Designing a minibinder against an Opitutae STAS domain protein

The target is a STAS domain-containing protein from Opitutae bacteria. Its site combines a strand, a helix and neighbouring loops, and the starting binder is a 77-residue protein with a helix and a small sheet.

Target sequence: MGINHFPIDDTRRIHFKLHLTSHKLTCRQLFYIAMISTVFTDEILEVTLSVDALDASNATEVKTALQGLSLEGRERVVVDISQVNFIDSSGIGALLFFYKQVDQKLTLRRPTPTVLSVLELLRLHRILEIEPESA

Starting binder: HFQIYLYRLRFPIRSKKGKKAEVIIVVRVQVPEDEELTEEDVEEIKEEAAEEAIEELEEQGVEVLELLGSSYVVVNQ

Here is the predicted structure of the unmutated complex.
Amino acid sequence: MGINHFPIDDTRRIHFKLHLTSHKLTCRQLFYIAMISTVFTDEILEVTLSVDALDASNATEVKTALQGLSLEGRERVVVDISQVNFIDSSGIGALLFFYKQVDQKLTLRRPTPTVLSVLELLRLHRILEIEPESA
Amino acid sequence: HFQIYLYRLRFPIRSKKGKKAEVIIVVRVQVPEDEELTEEDVEEIKEEAAEEAIEELEEQGVEVLELLGSSYVVVNQ
Repeated sequence: MGINHFPIDDTRRIHFKLHLTSHKLTCRQLFYIAMISTVFTDEILEVTLSVDALDASNATEVKTALQGLSLEGRERVVVDISQVNFIDSSGIGALLFFYKQVDQKLTLRRPTPTVLSVLELLRLHRILEIEPESA
Repeated sequence: HFQIYLYRLRFPIRSKKGKKAEVIIVVRVQVPEDEELTEEDVEEIKEEAAEEAIEELEEQGVEVLELLGSSYVVVNQ
């Protein structure tokens, strides 16, 4: 029996939501925030964006945070954007940059209704595979 | 006026269901622009971020096997 007959591990993804705070560094308070978390499994790369908006204020940082991630022989990348409540053209640019970086093998998972509406308005749902929230 | 450091931390892990995987976490650290971090400061930040990331992963039921590697980049605004 190959891995194809054990669907539970591949369908129950590891979910990370990280909030990091530090008060220790050099008698100064520095603020740590997780931006992305990525889980590399056998067949997919699962990325979670931990930002509440994807827009001009952080698009360069998000693009930089995603830089260097590659499929490494995996079939596709799944990006969970369920925490993102707002997206603009800069944020879309960051997503499209990453889409090209992973050879166009990208699925967006669980967009909020607001974000989904923007993606559909721009007809990006015809380019990007979108996986809705399963209930 | 801040400099943004993005730390990339790699952890081999074992999930709740025993599956081995690799996790990369990118942590955003905000540093006052007029402050330059020494190499010692950079290492201390890495260690602290890694410790907190491990704690968070383990709270979610993931077994962290080690910190396999780390890197950082500065994003100027």

All structures and binding outcomes here are computed predictions, not measurements. Each round alters the current lead, initially the starting binder, and is compared with it.

Problem: Binder Lys17, in a loop, rests against target Asp9. Is predicted binding lower or higher after changing Lys17 to Arg?

Solution: Neither; essentially the same, so the lead stays. The arginine only grazes target Asn4, suggesting that the Asp9 contact matters little.

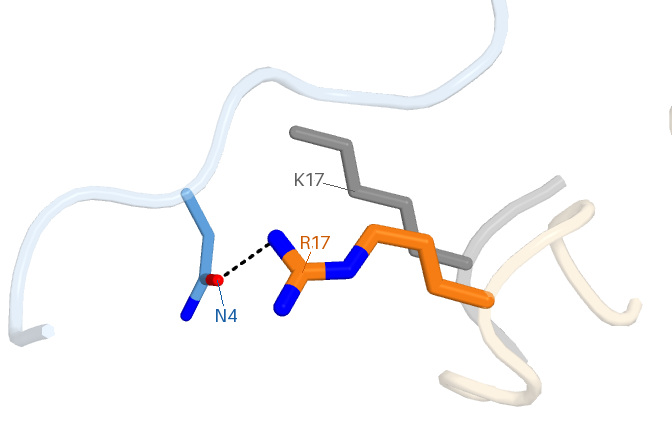
Lys17 to Arg near target Asn4, with the old side chain gray, the new one orange and target residues blue. In every panel, a dashed line is a polar contact in that particular model; a bond that most other predictions lack is treated as absent in the text.

Problem: Binder Glu22, on the second strand, touches target Phe40 and hydrogen bonds with it backbone to backbone. Does Glu22 to Asp improve or worsen predicted binding?

Solution: It improves it, and this becomes the current lead. Asp22 keeps both interactions, while binder Arg10 and Lys19 gain salt bridges to target Glu72 and Asp42. The shorter side chain may let this end of the sheet settle more comfortably.

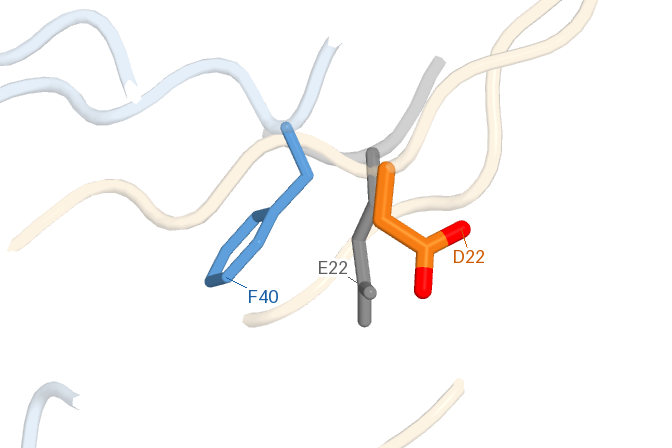
Glu22 to Asp beside target Phe40.

Problem: Binder Ser15 hydrogen bonds to target Asp10, and the helix residue Glu52 touches target Leu18. How would Ser15 to Asn with Glu52 to Asp alter modelled engagement?

Solution: It stays about level, and neither change is kept. Asn15 meets target Thr11, while Asp52 touches target Leu20 and hydrogen bonds to target Tyr32. New contacts seem merely to replace old ones.

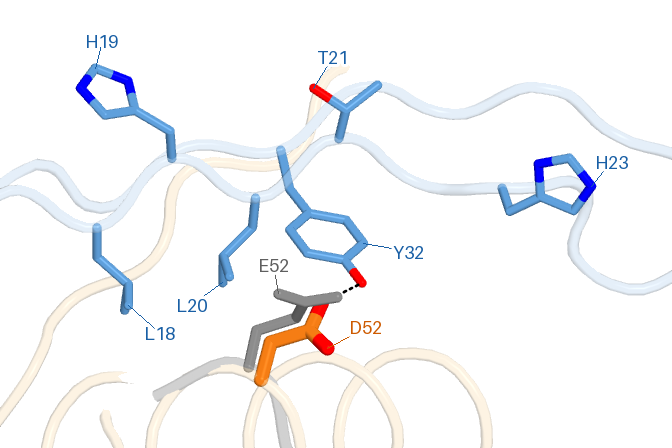
Glu52 to Asp among target Leu18, Leu20 and Tyr32.

Problem: Binder Glu35, in a loop, forms a salt bridge with target Arg28. Is predicted binding lower or higher after Glu35 to Gln?

Solution: Neither, so Glu35 stays. Glutamine still lies against the arginine without the charge pairing, so that bridge appears dispensable.

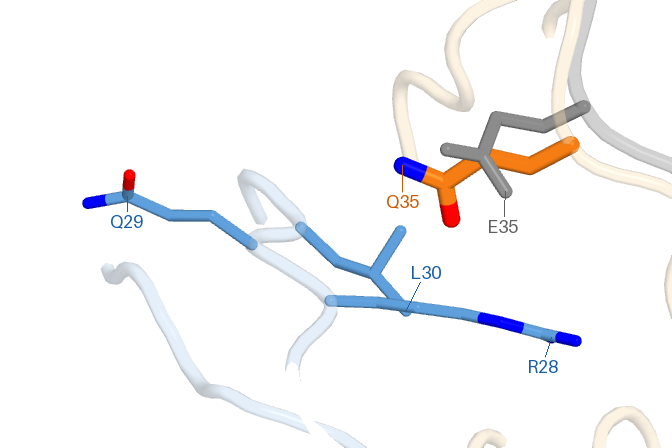
Glu35 to Gln near target Arg28 and Leu30.

Problem: In the current lead, binder Lys17 touches target Asp10 and hydrogen bonds to it through the backbone. Does Lys17 to Phe improve or worsen predicted binding?

Solution: It looks neutral and is dropped. The ring lies against target Pro7 and Asp10. With lysine, arginine and phenylalanine faring alike, this loop position seems permissive.

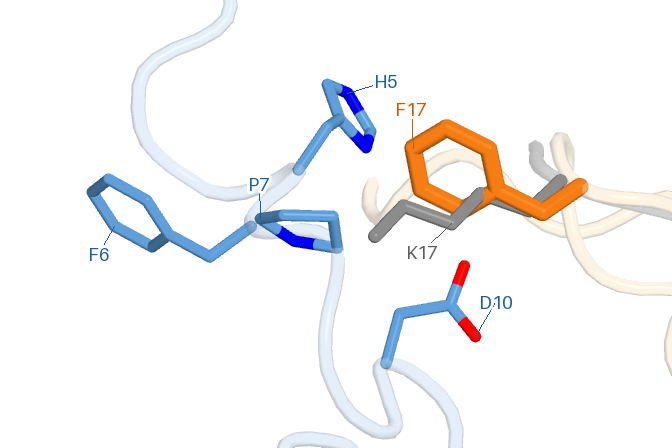
Lys17 to Phe near target Pro7 and Asp10.

Problem: Binder Val27, on the second strand, touches target Leu18 and Tyr32, and binder Ala49, in the helix, also meets Tyr32. How would Val27 to Ile with Ala49 to Leu alter modelled engagement?

Solution: It strengthens, and both changes enter the current lead. Both new side chains sit against target Tyr32, while binder Ile45 loses touch with it. Larger hydrophobic groups probably enclose the ring better, though neither can be credited alone.

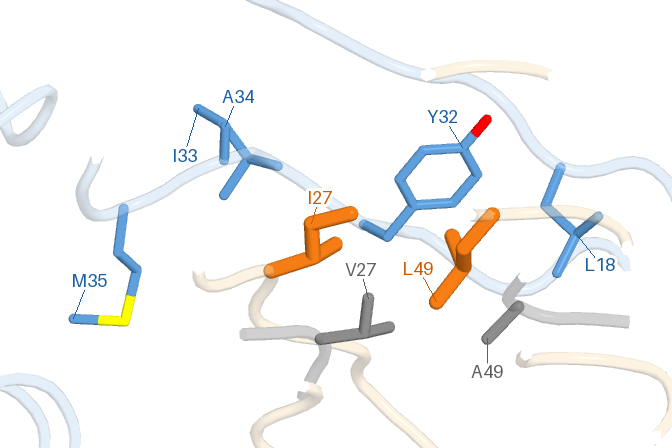
Val27 to Ile and Ala49 to Leu around target Tyr32.

Problem: Binder Ser15 and Val62 now have no lasting contact with the target. Is predicted binding lower or higher after Ser15 to Asp with Val62 to Ile?

Solution: Essentially the same, so the lead stands. Asp15 forms a salt bridge with target Arg12, and Ile62 reaches target Ile14. Binder Lys19 also comes near Arg12, and repulsion there may offset the gains.

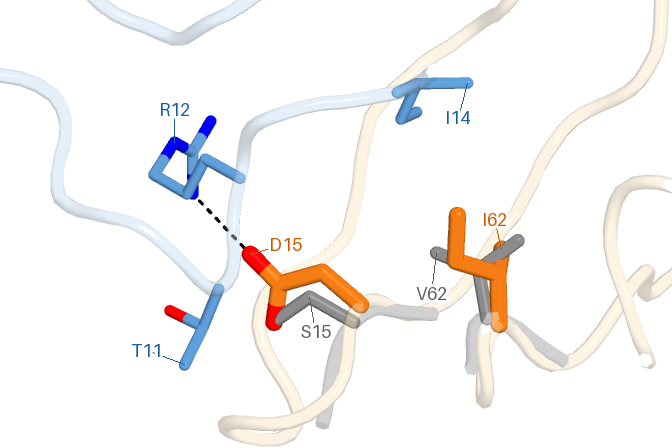
Ser15 to Asp and Val62 to Ile near target Arg12 and Ile14.

Problem: Binder Asp22 pairs its backbone with target Phe40. Does Asp22 to Arg improve or worsen predicted binding?

Solution: It worsens it greatly and is discarded. The complex cannot be modelled reliably, so there are no contacts to interpret. Since aspartate also beats glutamate, the position may suit a short, acidic side chain.

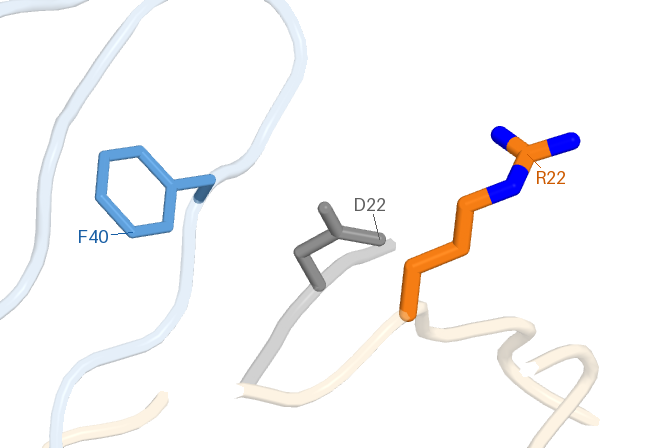
Asp22 to Arg with target Phe40.

Problem: Binder Glu36, in a loop, makes no consistent target contact. How would Glu36 to Lys alter modelled engagement?

Solution: It leaves engagement about unchanged, and Glu36 stays. The lysine only brushes target Arg28, probably too lightly for its charge to matter.

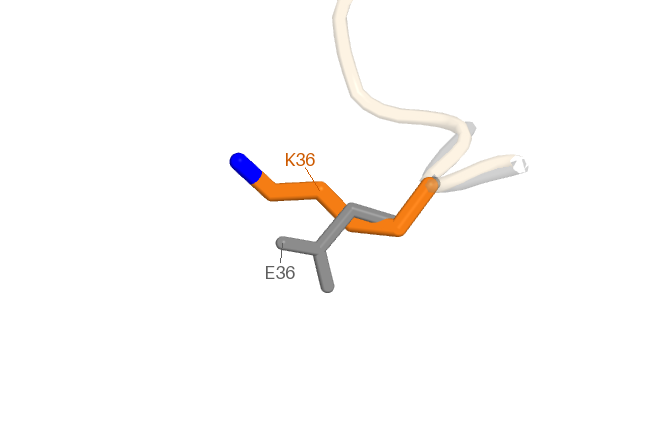
Glu36 to Lys, with no target residue close enough to draw.

Problem: Binder Asn76, near the chain's end, also lacks a regular target contact. Is predicted binding lower or higher after Glu36 to Lys with Asn76 to Pro?

Solution: Neither, and the lead is retained. Lys36 stays clear of the target, and Pro76 just skims target Thr60 and Thr64. Both positions appear peripheral.

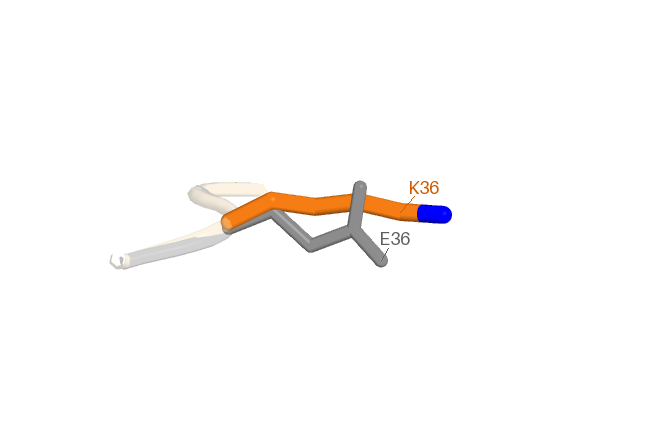
Glu36 to Lys, without any target residue in drawing range.

Problem: Binder Leu6, on the first strand, leans on Thr64 and Ala65 of the target helix. Does Leu6 to Pro improve or worsen predicted binding?

Solution: It worsens it sharply, so Leu6 stays. Proline loses those contacts, and the salt bridges to target Glu72 and Asp42 disappear. Lacking a backbone NH, proline probably distorts the strand besides removing leucine's hydrophobic surface.

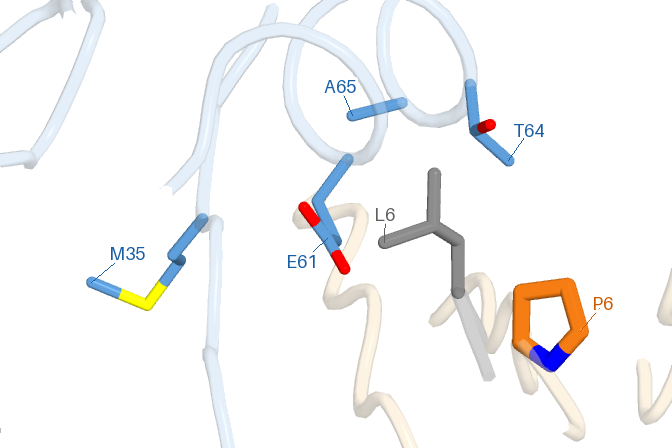
Leu6 to Pro near target Thr64 and Ala65.

Problem: Binder Ile25, on the second strand, lightly touches target Ala34, Ile36 and Ser37. How would Ile25 to Phe alter modelled engagement?

Solution: It weakens, and the change is dropped. The ring reaches target Met35, but binder Lys19, Glu35 and Glu56 lose contacts. Isoleucine, branched near the backbone, may support the strand better.

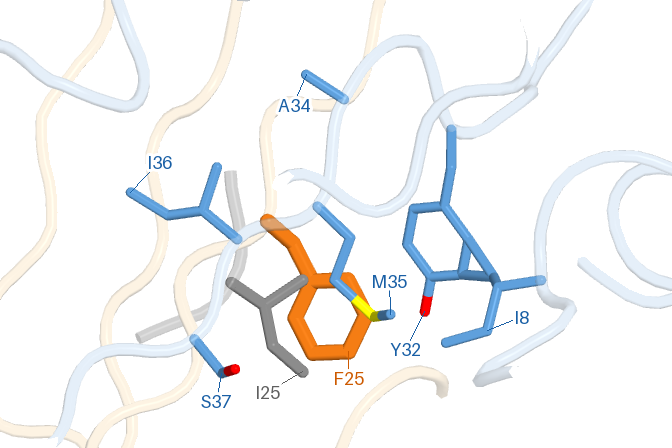
Ile25 to Phe near target Ala34, Met35, Ile36 and Ser37.

Problem: Binder Asp22 sits against target Phe40, and binder Glu52 now just grazes target Tyr32. Is predicted binding lower or higher after Asp22 to Arg with Glu52 to Asp?

Solution: Much lower, and the lead is unchanged. No trustworthy arrangement of the complex emerges. Arg22 is the likely cause, since it does the same alone.

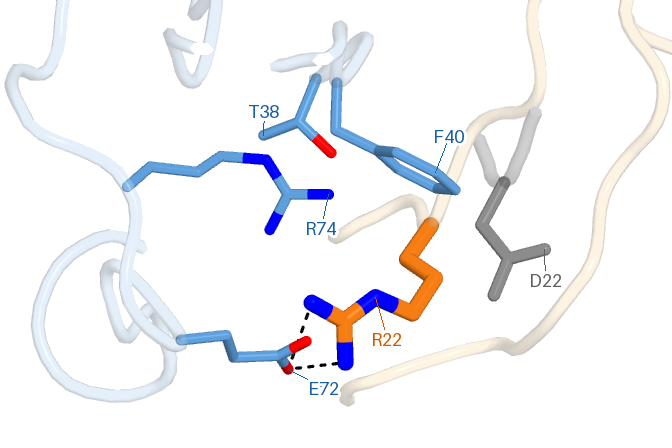
Asp22 to Arg with target Thr38, Phe40, Glu72 and Arg74.

Problem: Binder Arg28, on the second strand, pairs its backbone with target Ile33, touches target Met35 and forms a salt bridge with target Glu61. Does Arg28 to Asn improve or worsen predicted binding?

Solution: It worsens it greatly, so arginine stays. Asparagine keeps the backbone pairing and the Met35 contact but loses Glu61. This points to a need for a long, positive side chain reaching the target helix.

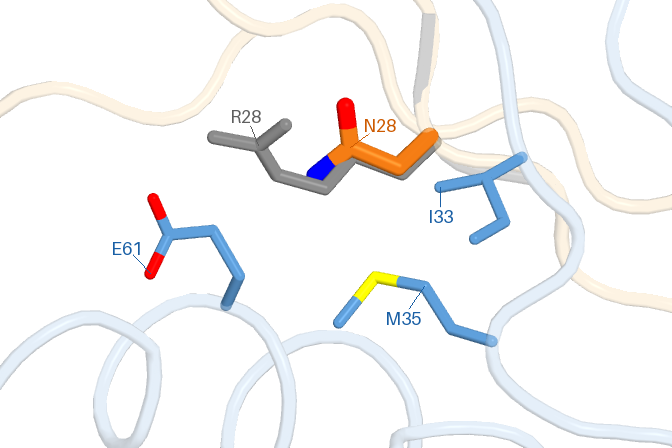
Arg28 to Asn with target Ile33, Met35 and Glu61.

Problem: Binder Ile24 pairs its backbone with target Thr38 and touches target Phe40 and Leu69, while binder Val62 has no regular partner. How would Ile24 to Tyr with Val62 to Ile alter modelled engagement?

Solution: It is about unchanged, and neither change is adopted. Tyr24 keeps those interactions and also lies against Thr38, while Ile62 meets target Ile14. The patch seems to accept a ring without rewarding it.

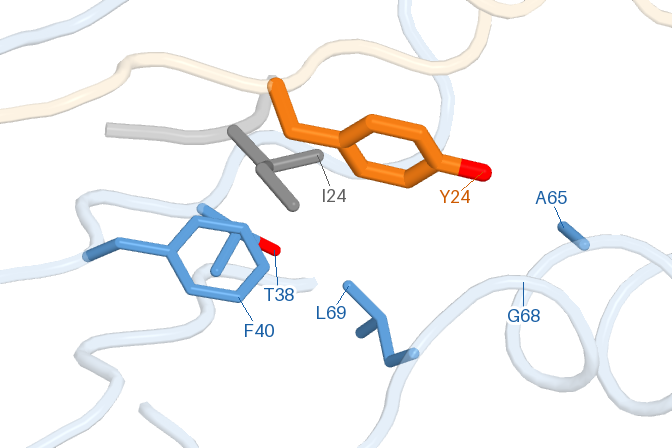
Ile24 to Tyr among target Thr38, Phe40 and Leu69.

Problem: Binder Ala21 brushes target Val39 and Phe40, and the helix residue Ala53 rests on target Phe16. Is predicted binding lower or higher after Ala21 to Ser with Ala53 to Leu?

Solution: Lower, so both alanines stay. Ser21 grazes target Thr38 and Val39, and Leu53 trades Phe16 for a faint touch on target Leu18. The binder moves on the target and loses its bridge to Glu72. Leucine may be too bulky here, but the two effects cannot be separated.

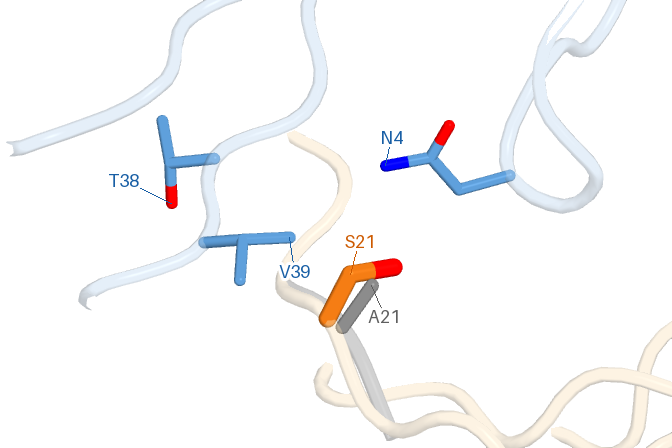
Ala21 to Ser near target Thr38 and Val39.

Problem: Binder Arg10, on the first strand, forms a salt bridge with target Glu72. Does Arg10 to Pro improve or worsen predicted binding?

Solution: It worsens it and is not kept. Proline has no lasting target contact, and binder Ile4 loses target Glu61. Both the missing charge and a disturbed strand could contribute.

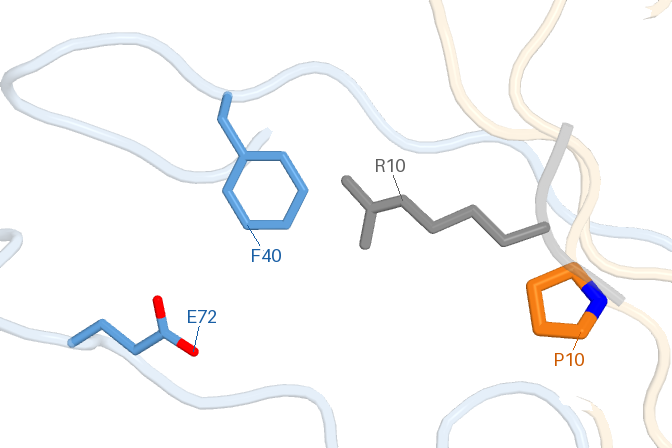
Arg10 to Pro near target Phe40 and Glu72.

Problem: Binder Ile25 skims the target strand, and binder Val75, on the third strand, touches target Thr64. How would Ile25 to Leu with Val75 to Glu alter modelled engagement?

Solution: It weakens, and the lead stands. Leu25 meets target Phe16 and Ser37, while Glu75 hydrogen bonds to Thr64 and lies against target Glu61. Those neighbouring negative charges could be costly, as could losing the strand-friendly isoleucine; this round cannot say which.

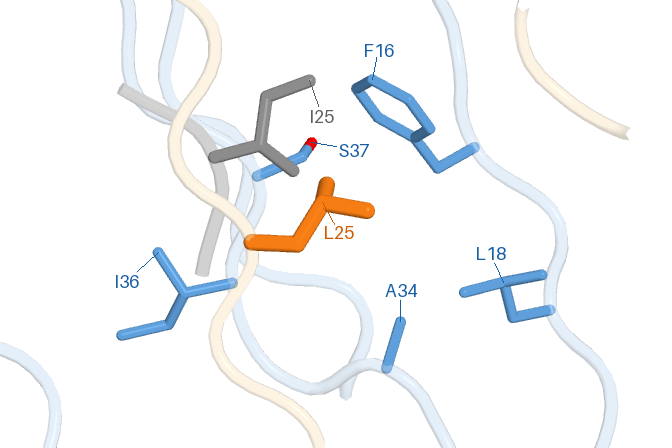
Ile25 to Leu near target Phe16, Ile36 and Ser37.

Problem: Binder Ile13, on the first strand, makes no consistent target contact. Is predicted binding lower or higher after Ile13 to Met?

Solution: Far lower, so Ile13 stays. Methionine finds no partner either, yet the binder repositions, and its residues 22 and 24 lose their backbone pairing with target Phe40 and Thr38. Direct contacts do not explain this; Ile13 may hold the binder's own sheet in shape.

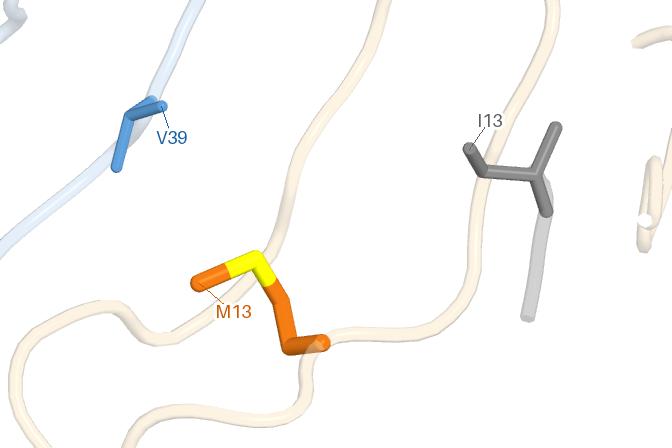
Ile13 to Met near target Val39.

The best design overall carries Glu22 to Asp, Val27 to Ile and Ala49 to Leu. Its modelled interface is confident, and it is predicted to bind far better than the starting binder.

Final binder: HFQIYLYRLRFPIRSKKGKKADVIIVIRVQVPEDEELTEEDVEEIKEELAEEAIEELEEQGVEVLELLGSSYVVVNQ

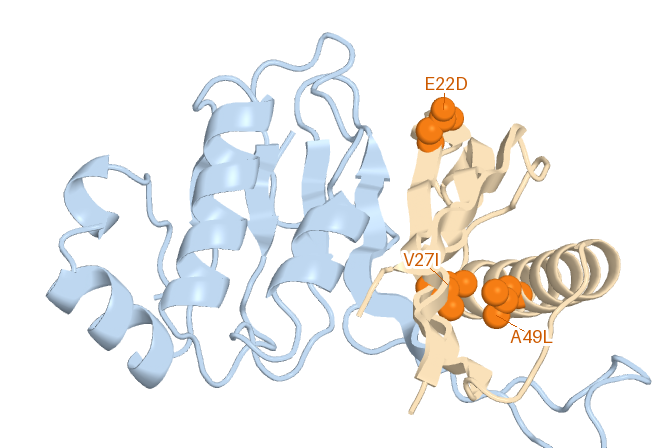
The final complex, with the target pale blue, the binder pale orange and the changed side chains as orange spheres.

What the predictions favor is a binder that extends the target's sheet, with binder residues 22, 24, 26, 28 and 30 pairing along the target backbone from Phe40 to Phe31. On the binder, they favor a short acid at 22, a long positive side chain at 28 for target Glu61, and the larger hydrophobic pair Ile27 and Leu49 around target Tyr32. Binder Leu6 and Arg10 are worth keeping against target Thr64, Ala65 and Glu72, as are Ile13 and Ile25 despite their scant contact.

The predictions disfavor arginine at binder position 22, proline in the first strand and phenylalanine at 25. Less certainly, they warn against bulk at 53 and an acid at 75, beside target Glu61. Changes tried at binder loop positions 17, 35, 36, 62 and 76 make little computed difference, even when they add contacts.